Student: The target is a bacterial transcriptional repressor, possibly just one domain: MKKGQTDNSLDIFIEACKKNGLKVTPQRVEIYKELIKLNDHPSATEIYQRIKKKFPHISFDTVNRTLQKLVETGIARLVEDYEDIKRYDGIMERHHHFHCLKCHRIIDVYDKRLEEINIPPVLANQFTVVDTKIVFAGICDQCKK

The starting design is an 81-residue minibinder: HRYRIREIRRENGTIIFIIDFDDDLLSLLELAFEMAREYAGLTPDTPLYITIIIDINGNINIIIRTRDGREIIRFRARRRQ

Predicted starting complex, target first:
Amino acid sequence: MKKGQTDNSLDIFIEACKKNGLKVTPQRVEIYKELIKLNDHPSATEIYQRIKKKFPHISFDTVNRTLQKLVETGIARLVEDYEDIKRYDGIMERHHHFHCLKCHRIIDVYDKRLEEINIPPVLANQFTVVDTKIVFAGICDQCKK
Amino acid sequence: HRYRIREIRRENGTIIFIIDFDDDLLSLLELAFEMAREYAGLTPDTPLYITIIIDINGNINIIIRTRDGREIIRFRARRRQ
């Protein structure tokens, strides 16, 4: 399962940093490790609280700017939360999400047919579309009881 | 028309379109990008990030963002009953 490949993910992270001219610092490594550790799509606040235990002097602004930089370079992605809270995904492989409208759980969806969604040709000549994500919004198995 | 724009609103730099529709997703995407070109003045070289949210009632939200995560267009499409 792609979710449990933390050691491989760190090697991919380091390579992606080098490719994008981003220094590999202990702070950035630990922020990325927390980002992927629980596969729970954390907010900047949640990452900050987890990181502060290891780096007591780190500022929230440093964590927030690091996450934004990871998104800008494609190492991380923003996850659209239905509640407008910015959440982050450190999995670089393309995938999609299910959002539970009751408990707000975000579940990763891996389906190769979703990876093959093509941008309509009329758009390809007018815009540079870097990424397309699909979010299914509904009620998860735990909330269906 | 297979759609009706009920409202266009501007909030925090985002242009929000509220639409009733009875068309398919590809048609909505074409409309969303046409509105983005017309109302946001985007160039072809601007990198765009698209999120499509499909809910259990068939309502569709289309969100167009720039690389820094700033939302520029939000399309709130309600399926006509």
């Amino acid at each position: 399962m792609k979710k449990g490949q933390t050691d491989n993910s760190l090697d991919i992270f380091i390579e992606a940093c080098k490719k994008n001219g981003l220094k590999v610092t202990p702070q950035r490594v630990e922020i990325y490790k927390e980002l992927i550790k629980l596969n729970d799509h954390p907010s900047a606040t949640e990452i900050y609280q987890r990181i502060k235990k290891k780096f007591p002097h780190i500022s929230f602004d440093t964590v927030n700017r690091t996450l934004q930089k990871l998104v800008e370079t494609g190492i991380a992605r923003l996850v659209e939360d239905y509640e407008d809270i910015k959440r982050y995904d450190g999995i670089m492989e393309r995938h999609h999400h299910f959002h539970c409208l009751k408990c707000h759980r975000i579940i990763d969806v891996y389906d190769k047919r979703l990876e093959e969604i093509n941008i309509p040709p009329v758009l390809a000549n007018q815009f540079t579309v870097v990424d397309t994500k699909i979010v299914f919004a509904g009620i998860c198995d735990q909330c269906k009881k | 028309h297979r759609y009706r724009i009920r409202e266009i609103r501007r909030e925090n730099g985002t242009i929000i379109f509220i639409i009733d529709f009875d068309d398919d997703l590809l048609s909505l995407l074409e409309l969303a990008f046409e509105m983005a070109r017309e109302y946001a003045g985007l160039t072809p070289d601007t990198p765009l990030y698209i999120t499509i949210i499909i809910d259990i009632n068939g309502n569709i939200n289309i969100i167009i963002r720039t690389r820094d995560g700033r939302e520029i267009i939000r399309f709130r499409a309600r399926r006509r009953q």

How does it sit?

Tutor: All structures and binding effects here are computed, and none is measured. The binder's third strand pairs with the target backbone from Thr128 to Ala137. Its first helix covers target Pro120, Leu123 and Phe127, while its fourth strand meets target Glu80.

Student: Binder Ile50 pairs with target Asp131 and Lys133 and touches Thr132; binder Glu71 has no stable contact. What does p.Ile50Val + p.Glu71Arg do?

Tutor: It is predicted to be beneficial and becomes the parent sequence, the best design so far. Val50 keeps the pairing, and Arg71 forms salt bridges with target Glu80 and Asp84. Reversing the charge beside that acidic loop probably helps, though neither replacement is tested alone.

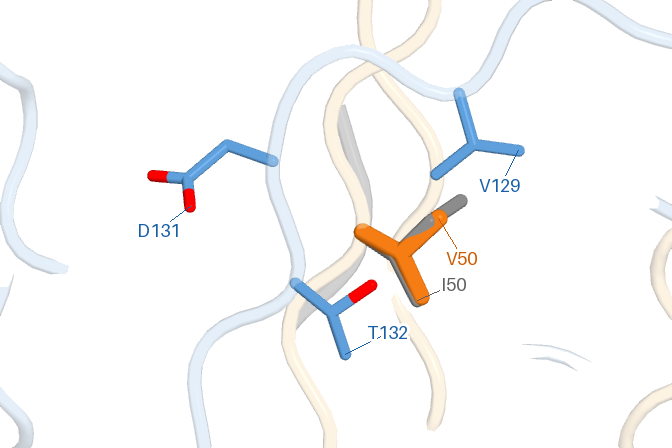
Binder p.Ile50Val, old side chain gray and new orange, with target Val129, Asp131 and Thr132 in blue. Throughout, dashed lines are the polar contacts of just the one model drawn; the discussion ignores those that don't recur across predictions.

Student: Binder Phe33 touches target Leu123, Phe127 and Val129; binder Ile52 and Ile54 pair along target Lys133 to Ala137. What about p.Phe33Tyr + p.Ile52Glu + p.Ile54Pro?

Tutor: This mutant scores far below the parent sequence, with no reliable placement on the target. Proline lacks the amide hydrogen used in strand pairing, and glutamate may sit poorly beside target Ile134.

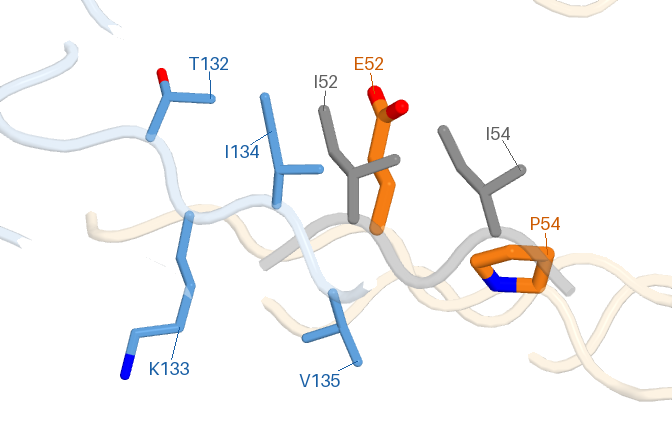
Binder p.Ile52Glu + p.Ile54Pro beside target Thr132 through Val135.

Student: And p.Leu26Asn + p.Ile56Glu + p.Arg71Glu? The old residues meet target Pro120, the Ala137 backbone and the acidic loop, respectively.

Tutor: That is predicted to impair binding. Asn26 still touches target Pro120, and Glu56 adds a hydrogen bond to target Ile139's backbone, but losing Arg71's salt bridges probably outweighs this.

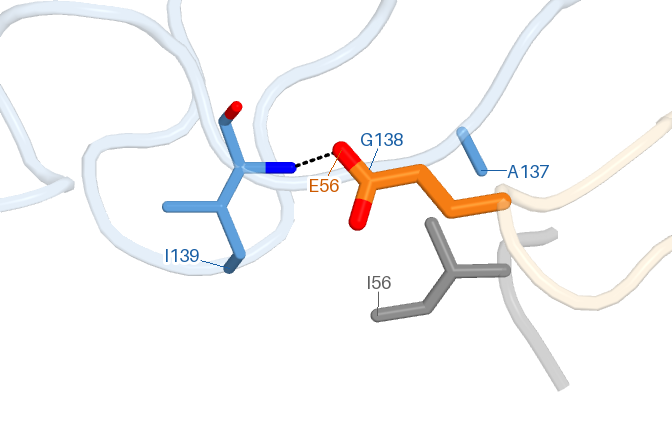
Binder p.Ile56Glu near target Ala137, Gly138 and Ile139.

Student: Binder Ile54 and Ile56 both bond to target Ala137's backbone, and binder Asn61 grazes target Tyr82. How does p.Ile54Val + p.Ile56Pro + p.Asn61Ile fare?

Tutor: It scores above the parent sequence and replaces it. Val54 stays paired, Pro56 trades its backbone bond for contact with target Gly138, and Ile61 rests against target Tyr82. Added packing may explain the gain, with proline tolerated just beyond the strand.

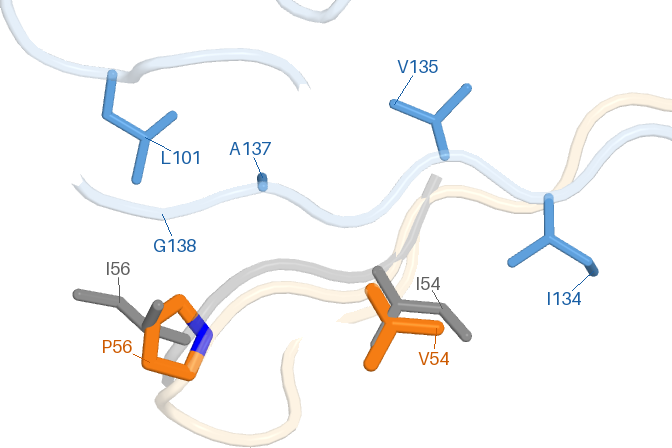
Binder p.Ile54Val + p.Ile56Pro with target Leu101, Val135, Ala137 and Gly138.

Student: Consider p.His1Ser + p.Pro44Ser + p.Arg65Asn. Binder His1 has no lasting partner, Pro44 bonds to target Thr128, and Arg65 meets target Leu78 and salt-bridges Glu80.

Tutor: The mutant is predicted to improve binding and is carried forward. Ser1 stays free, Ser44 keeps the bonds, and Asn65 hydrogen-bonds to target Glu80. With binder Arg71 nearby, a neutral polar partner may suffice, though the contacts do not clearly explain the gain.

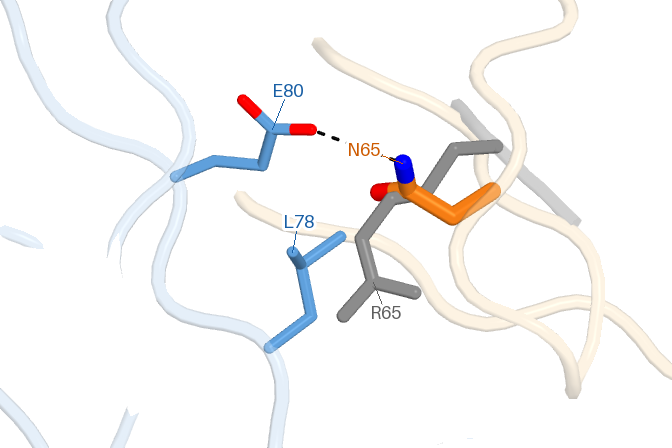
Binder p.Arg65Asn beside target Leu78 and Glu80.

Student: What of p.Leu26Pro + p.Thr46Gln + p.Ile63Val? Binder Leu26 lies against target Pro120, Thr46 brushes target Thr128, and Ile63 contacts target Glu80.

Tutor: Predicted to be beneficial, it becomes the parent sequence. Pro26 only grazes target Pro120, while Gln46 and Val63 contact much as before. Binder Leu29, Glu30 and Leu42 now reach target Pro120, Val122 and Phe127, respectively, so the helix may settle better.

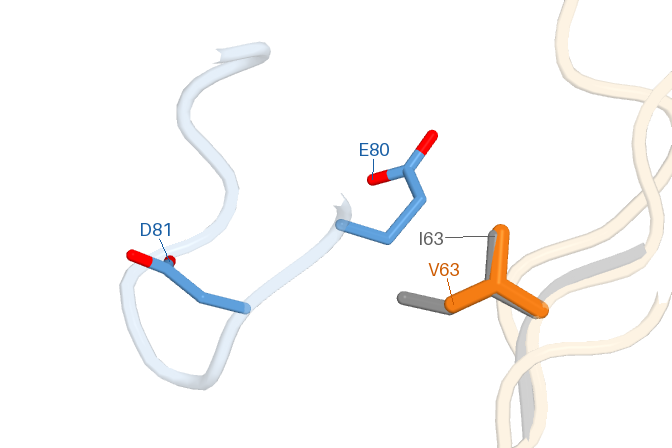
Binder p.Ile63Val near target Glu80 and Asp81.

Student: Binder Leu42 touches target Phe127, and binder Asp68 touches target Glu72. What happens with p.Leu42Ile + p.Asp68Tyr?

Tutor: It is predicted to be strongly deleterious. Both contacts persist, but binder Arg67 loses target Glu72 and binder Gly69 loses its bond to target Lys86. The bulky tyrosine may distort this binder loop.

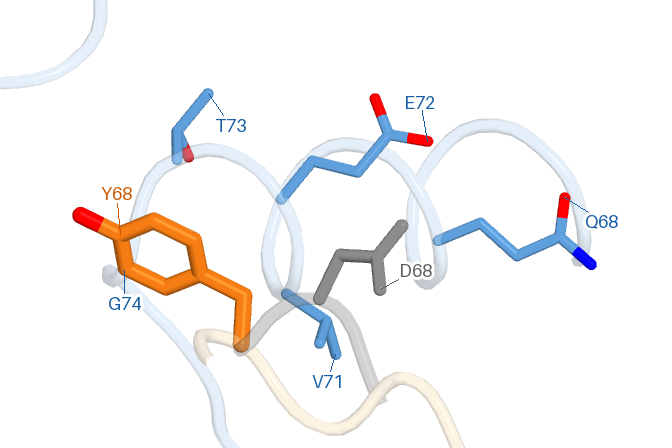
Binder p.Asp68Tyr with target Gln68, Val71 and Glu72.

Student: And p.Pro47Ala + p.Tyr49Leu + p.Ile61Pro? Binder Pro47 skims target Thr128 and Val130, Tyr49 covers target Val130 and Asp131, and Ile61 meets target Tyr82.

Tutor: It scores far below the parent sequence, and no dependable binding arrangement emerges. Proline may break the fourth strand, and losing the aromatic ring could add to the damage.

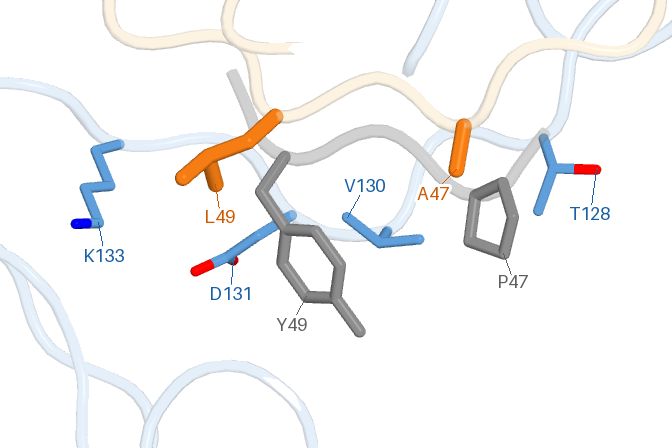
Binder p.Pro47Ala + p.Tyr49Leu near target Thr128, Val130 and Asp131.

Student: Binder Arg71 engages target Glu80, Asp84 and Lys86, while binder Pro47 makes only glancing contacts. How about p.Pro47Glu + p.Arg71Ala?

Tutor: Binding is predicted to be greatly impaired. Glu47 rests on target Val130, but Ala71 holds no steady contact, suggesting that the missing salt bridges matter.

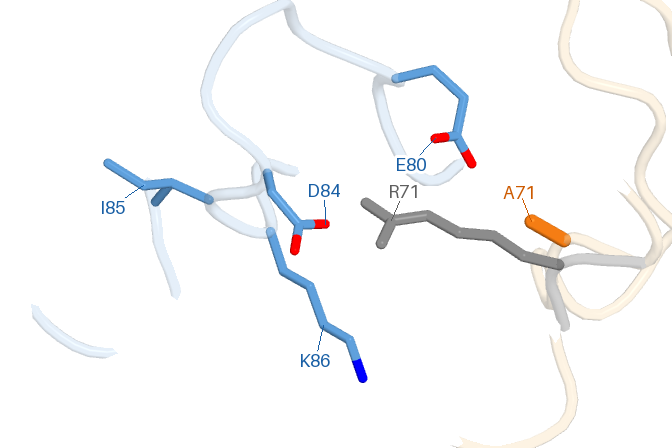
Binder p.Arg71Ala with target Glu80, Asp84 and Lys86.

Student: Take p.Ser44Ala + p.Val54Ile + p.Val63Ile. Binder Ser44 bonds to target Thr128, Val54 pairs with target Val135 and Ala137, and Val63 touches target Glu80.

Tutor: This mutant scores below the parent sequence. Those contacts all survive, and binder Arg74 loses a bond to target Asp81's backbone; the cause remains unclear.

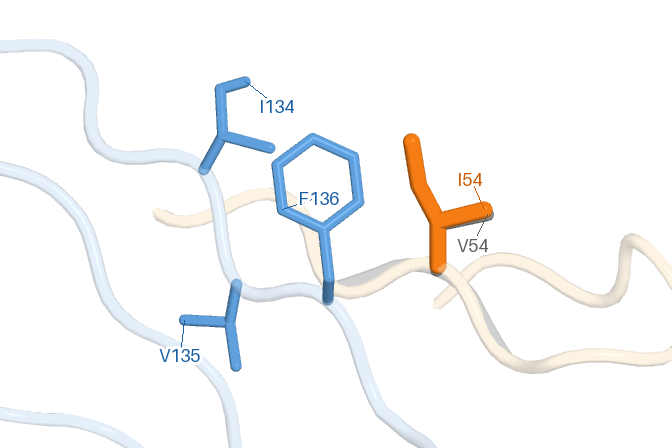
Binder p.Val54Ile beside target Ile134, Val135 and Phe136.

Student: What about p.Val54Ile + p.Pro56Glu + p.Arg71Tyr? Binder Val54 pairs with the target strand, Pro56 nestles against target Leu101, Ala137 and Gly138, and Arg71 bridges the acidic loop.

Tutor: It is predicted to be highly deleterious. Ile54 stays paired, Glu56 bonds to the target backbone but leaves Leu101, and Tyr71 hydrogen-bonds to target Glu80 and Asp84. Neutral hydrogen bonds may be poor substitutes for charge pairing.

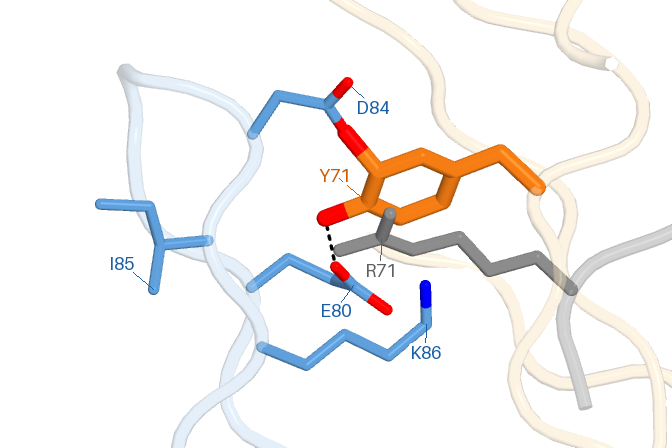
Binder p.Arg71Tyr with target Glu80, Asp84 and Lys86.

Student: Binder Thr51 and Val63 touch target Glu80, and binder Pro56 touches target Leu101. What does p.Thr51Asp + p.Pro56Met + p.Val63Arg give?

Tutor: A large predicted loss in binding, despite salt bridges from Asp51 to target Lys133 and Arg63 to target Asp84. Met56 misses target Leu101, and binder Asp55 leaves target Tyr82, so the new charges apparently cannot repay disturbed packing.

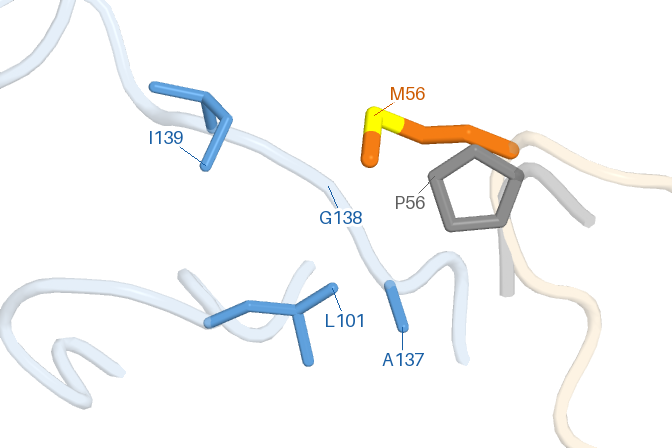
Binder p.Pro56Met near target Leu101, Ala137 and Gly138.

Student: And p.Glu30Asp + p.Arg71Ala? Binder Glu30 lies on target Val122 and Leu123, and Arg71 on the acidic loop.

Tutor: It scores far below the parent sequence. Both shorter side chains hardly reach the target, so lost packing and lost salt bridges may each contribute.

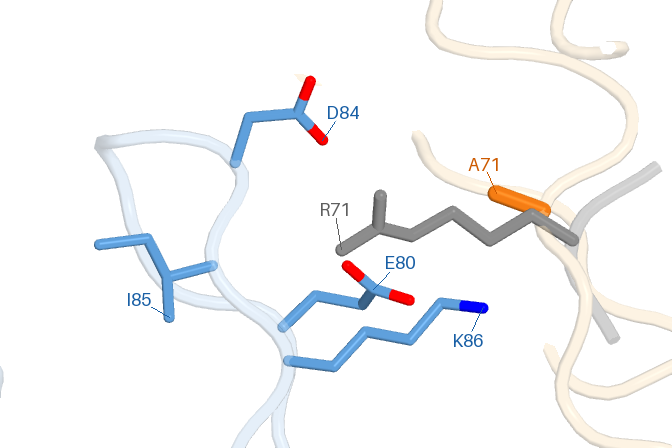
Binder p.Arg71Ala beside target Glu80, Asp84 and Lys86.

Student: Binder Val54 pairs with target Val135 and Ala137; binder Arg67 contacts target Glu72. How does p.Val54Leu + p.Arg67Phe compare?

Tutor: It is predicted to be deleterious. Leu54 gains target Phe136, but binder Pro56 loses target Ala137, and Phe67 only skims target Val71 and Glu72. Either extra bulk or lost charge could be responsible.

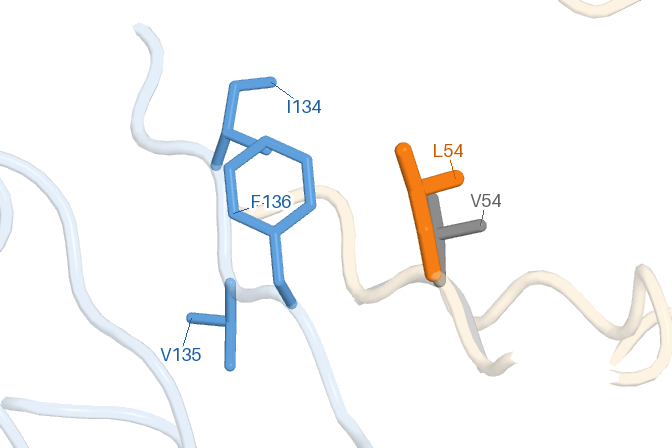
Binder p.Val54Leu with target Ile134, Val135 and Phe136.

Student: Consider p.Pro56Tyr + p.Asn65Ile + p.Arg71Asn. Binder Pro56 touches target Leu101, while Asn65 and Arg71 both bond to target Glu80.

Tutor: That is predicted to impair binding severely. Tyr56 makes a backbone bond to target Ala137 without proline's packing, Ile65 packs without hydrogen bonding, and Asn71 disengages. These losses probably accumulate.

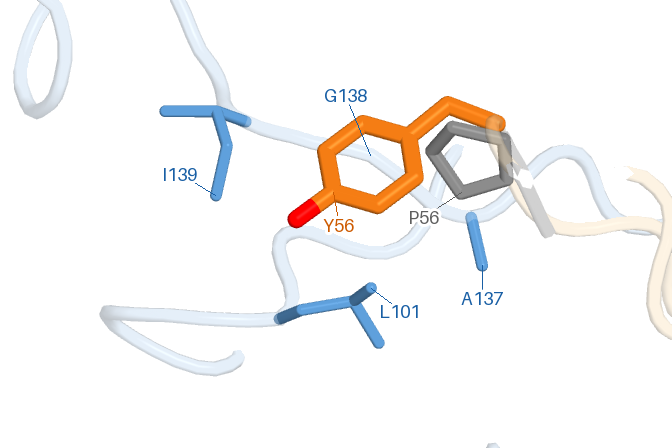
Binder p.Pro56Tyr near target Leu101, Ala137 and Gly138.

Student: What about p.Gln46Ala + p.Asp55Leu + p.Asn65Leu? Binder Gln46 brushes target Thr128; Asp55 and Asn65 hydrogen-bond to target Tyr82 and Glu80, respectively.

Tutor: The mutant scores far below the parent sequence. Ala46 remains peripheral, and both leucines forfeit those hydrogen bonds, suggesting that this patch prefers polar partners.

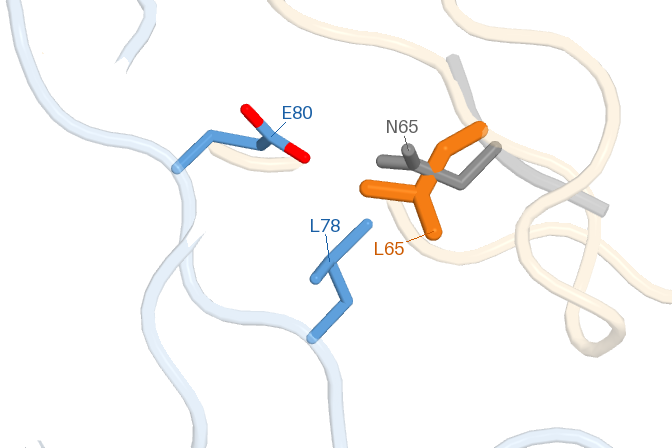
Binder p.Asn65Leu beside target Leu78 and Glu80.

Student: And p.Ala32Ile + p.Arg71Glu? Binder Ala32 has no stable target contact, while Arg71 bridges target Glu80 and Asp84.

Tutor: It is predicted to be strongly deleterious. Neither new residue holds the target, and binder Asn65 loses its bond to target Glu80. Charge repulsion is plausible, although Ile32 might also disturb the binder's fold.

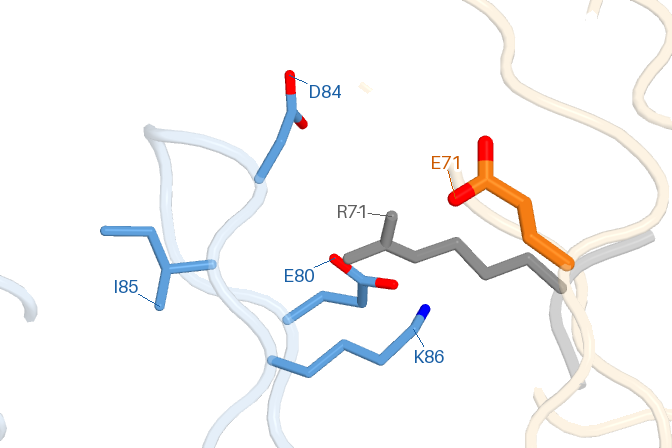
Binder p.Arg71Glu with target Glu80, Asp84 and Lys86.

Student: Which design is best overall?

Tutor: The parent sequence established by p.Leu26Pro + p.Thr46Gln + p.Ile63Val, which scores far above the start and has a confidently predicted interface: SRYRIREIRRENGTIIFIIDFDDDLPSLLELAFEMAREYAGLTSDQPLYVTIIVDPNGNIIIVINTRDGRRIIRFRARRRQ

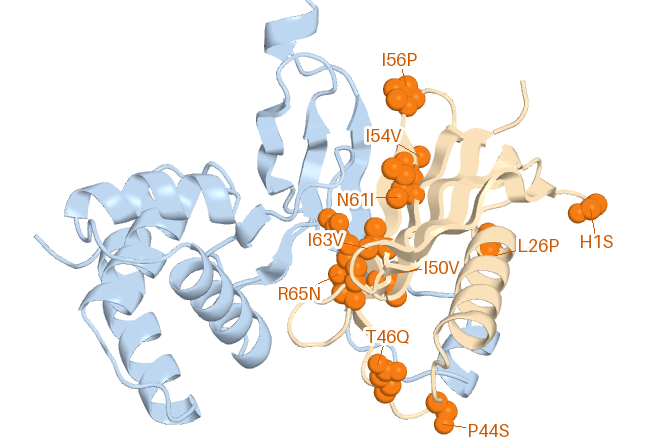
The final complex, target pale blue and binder pale orange, with side chains changed from the start as orange spheres.

Student: What does this target want from a binder?

Tutor: The predictions favor an unbroken binder strand from Leu48 to Val54, paired with target Thr128 to Ala137, with compact Val54 and then Pro56 in the adjoining loop. They favor hydrophobic binder Leu29, Phe33 and Leu42 over target Pro120, Leu123 and Phe127, aromatic Tyr49 on target Val130, and Ile61 on target Tyr82. Around the target's acidic loop, they favor positive binder Arg71 and Arg74, with hydrogen bonds from Asp55 and Asn65.

They disfavor proline within strands, loss of positive charge at binder position 71, greasy residues at 55 and 65, and bulk at 68. Because the replacements come in groups, each single-position preference remains an inference.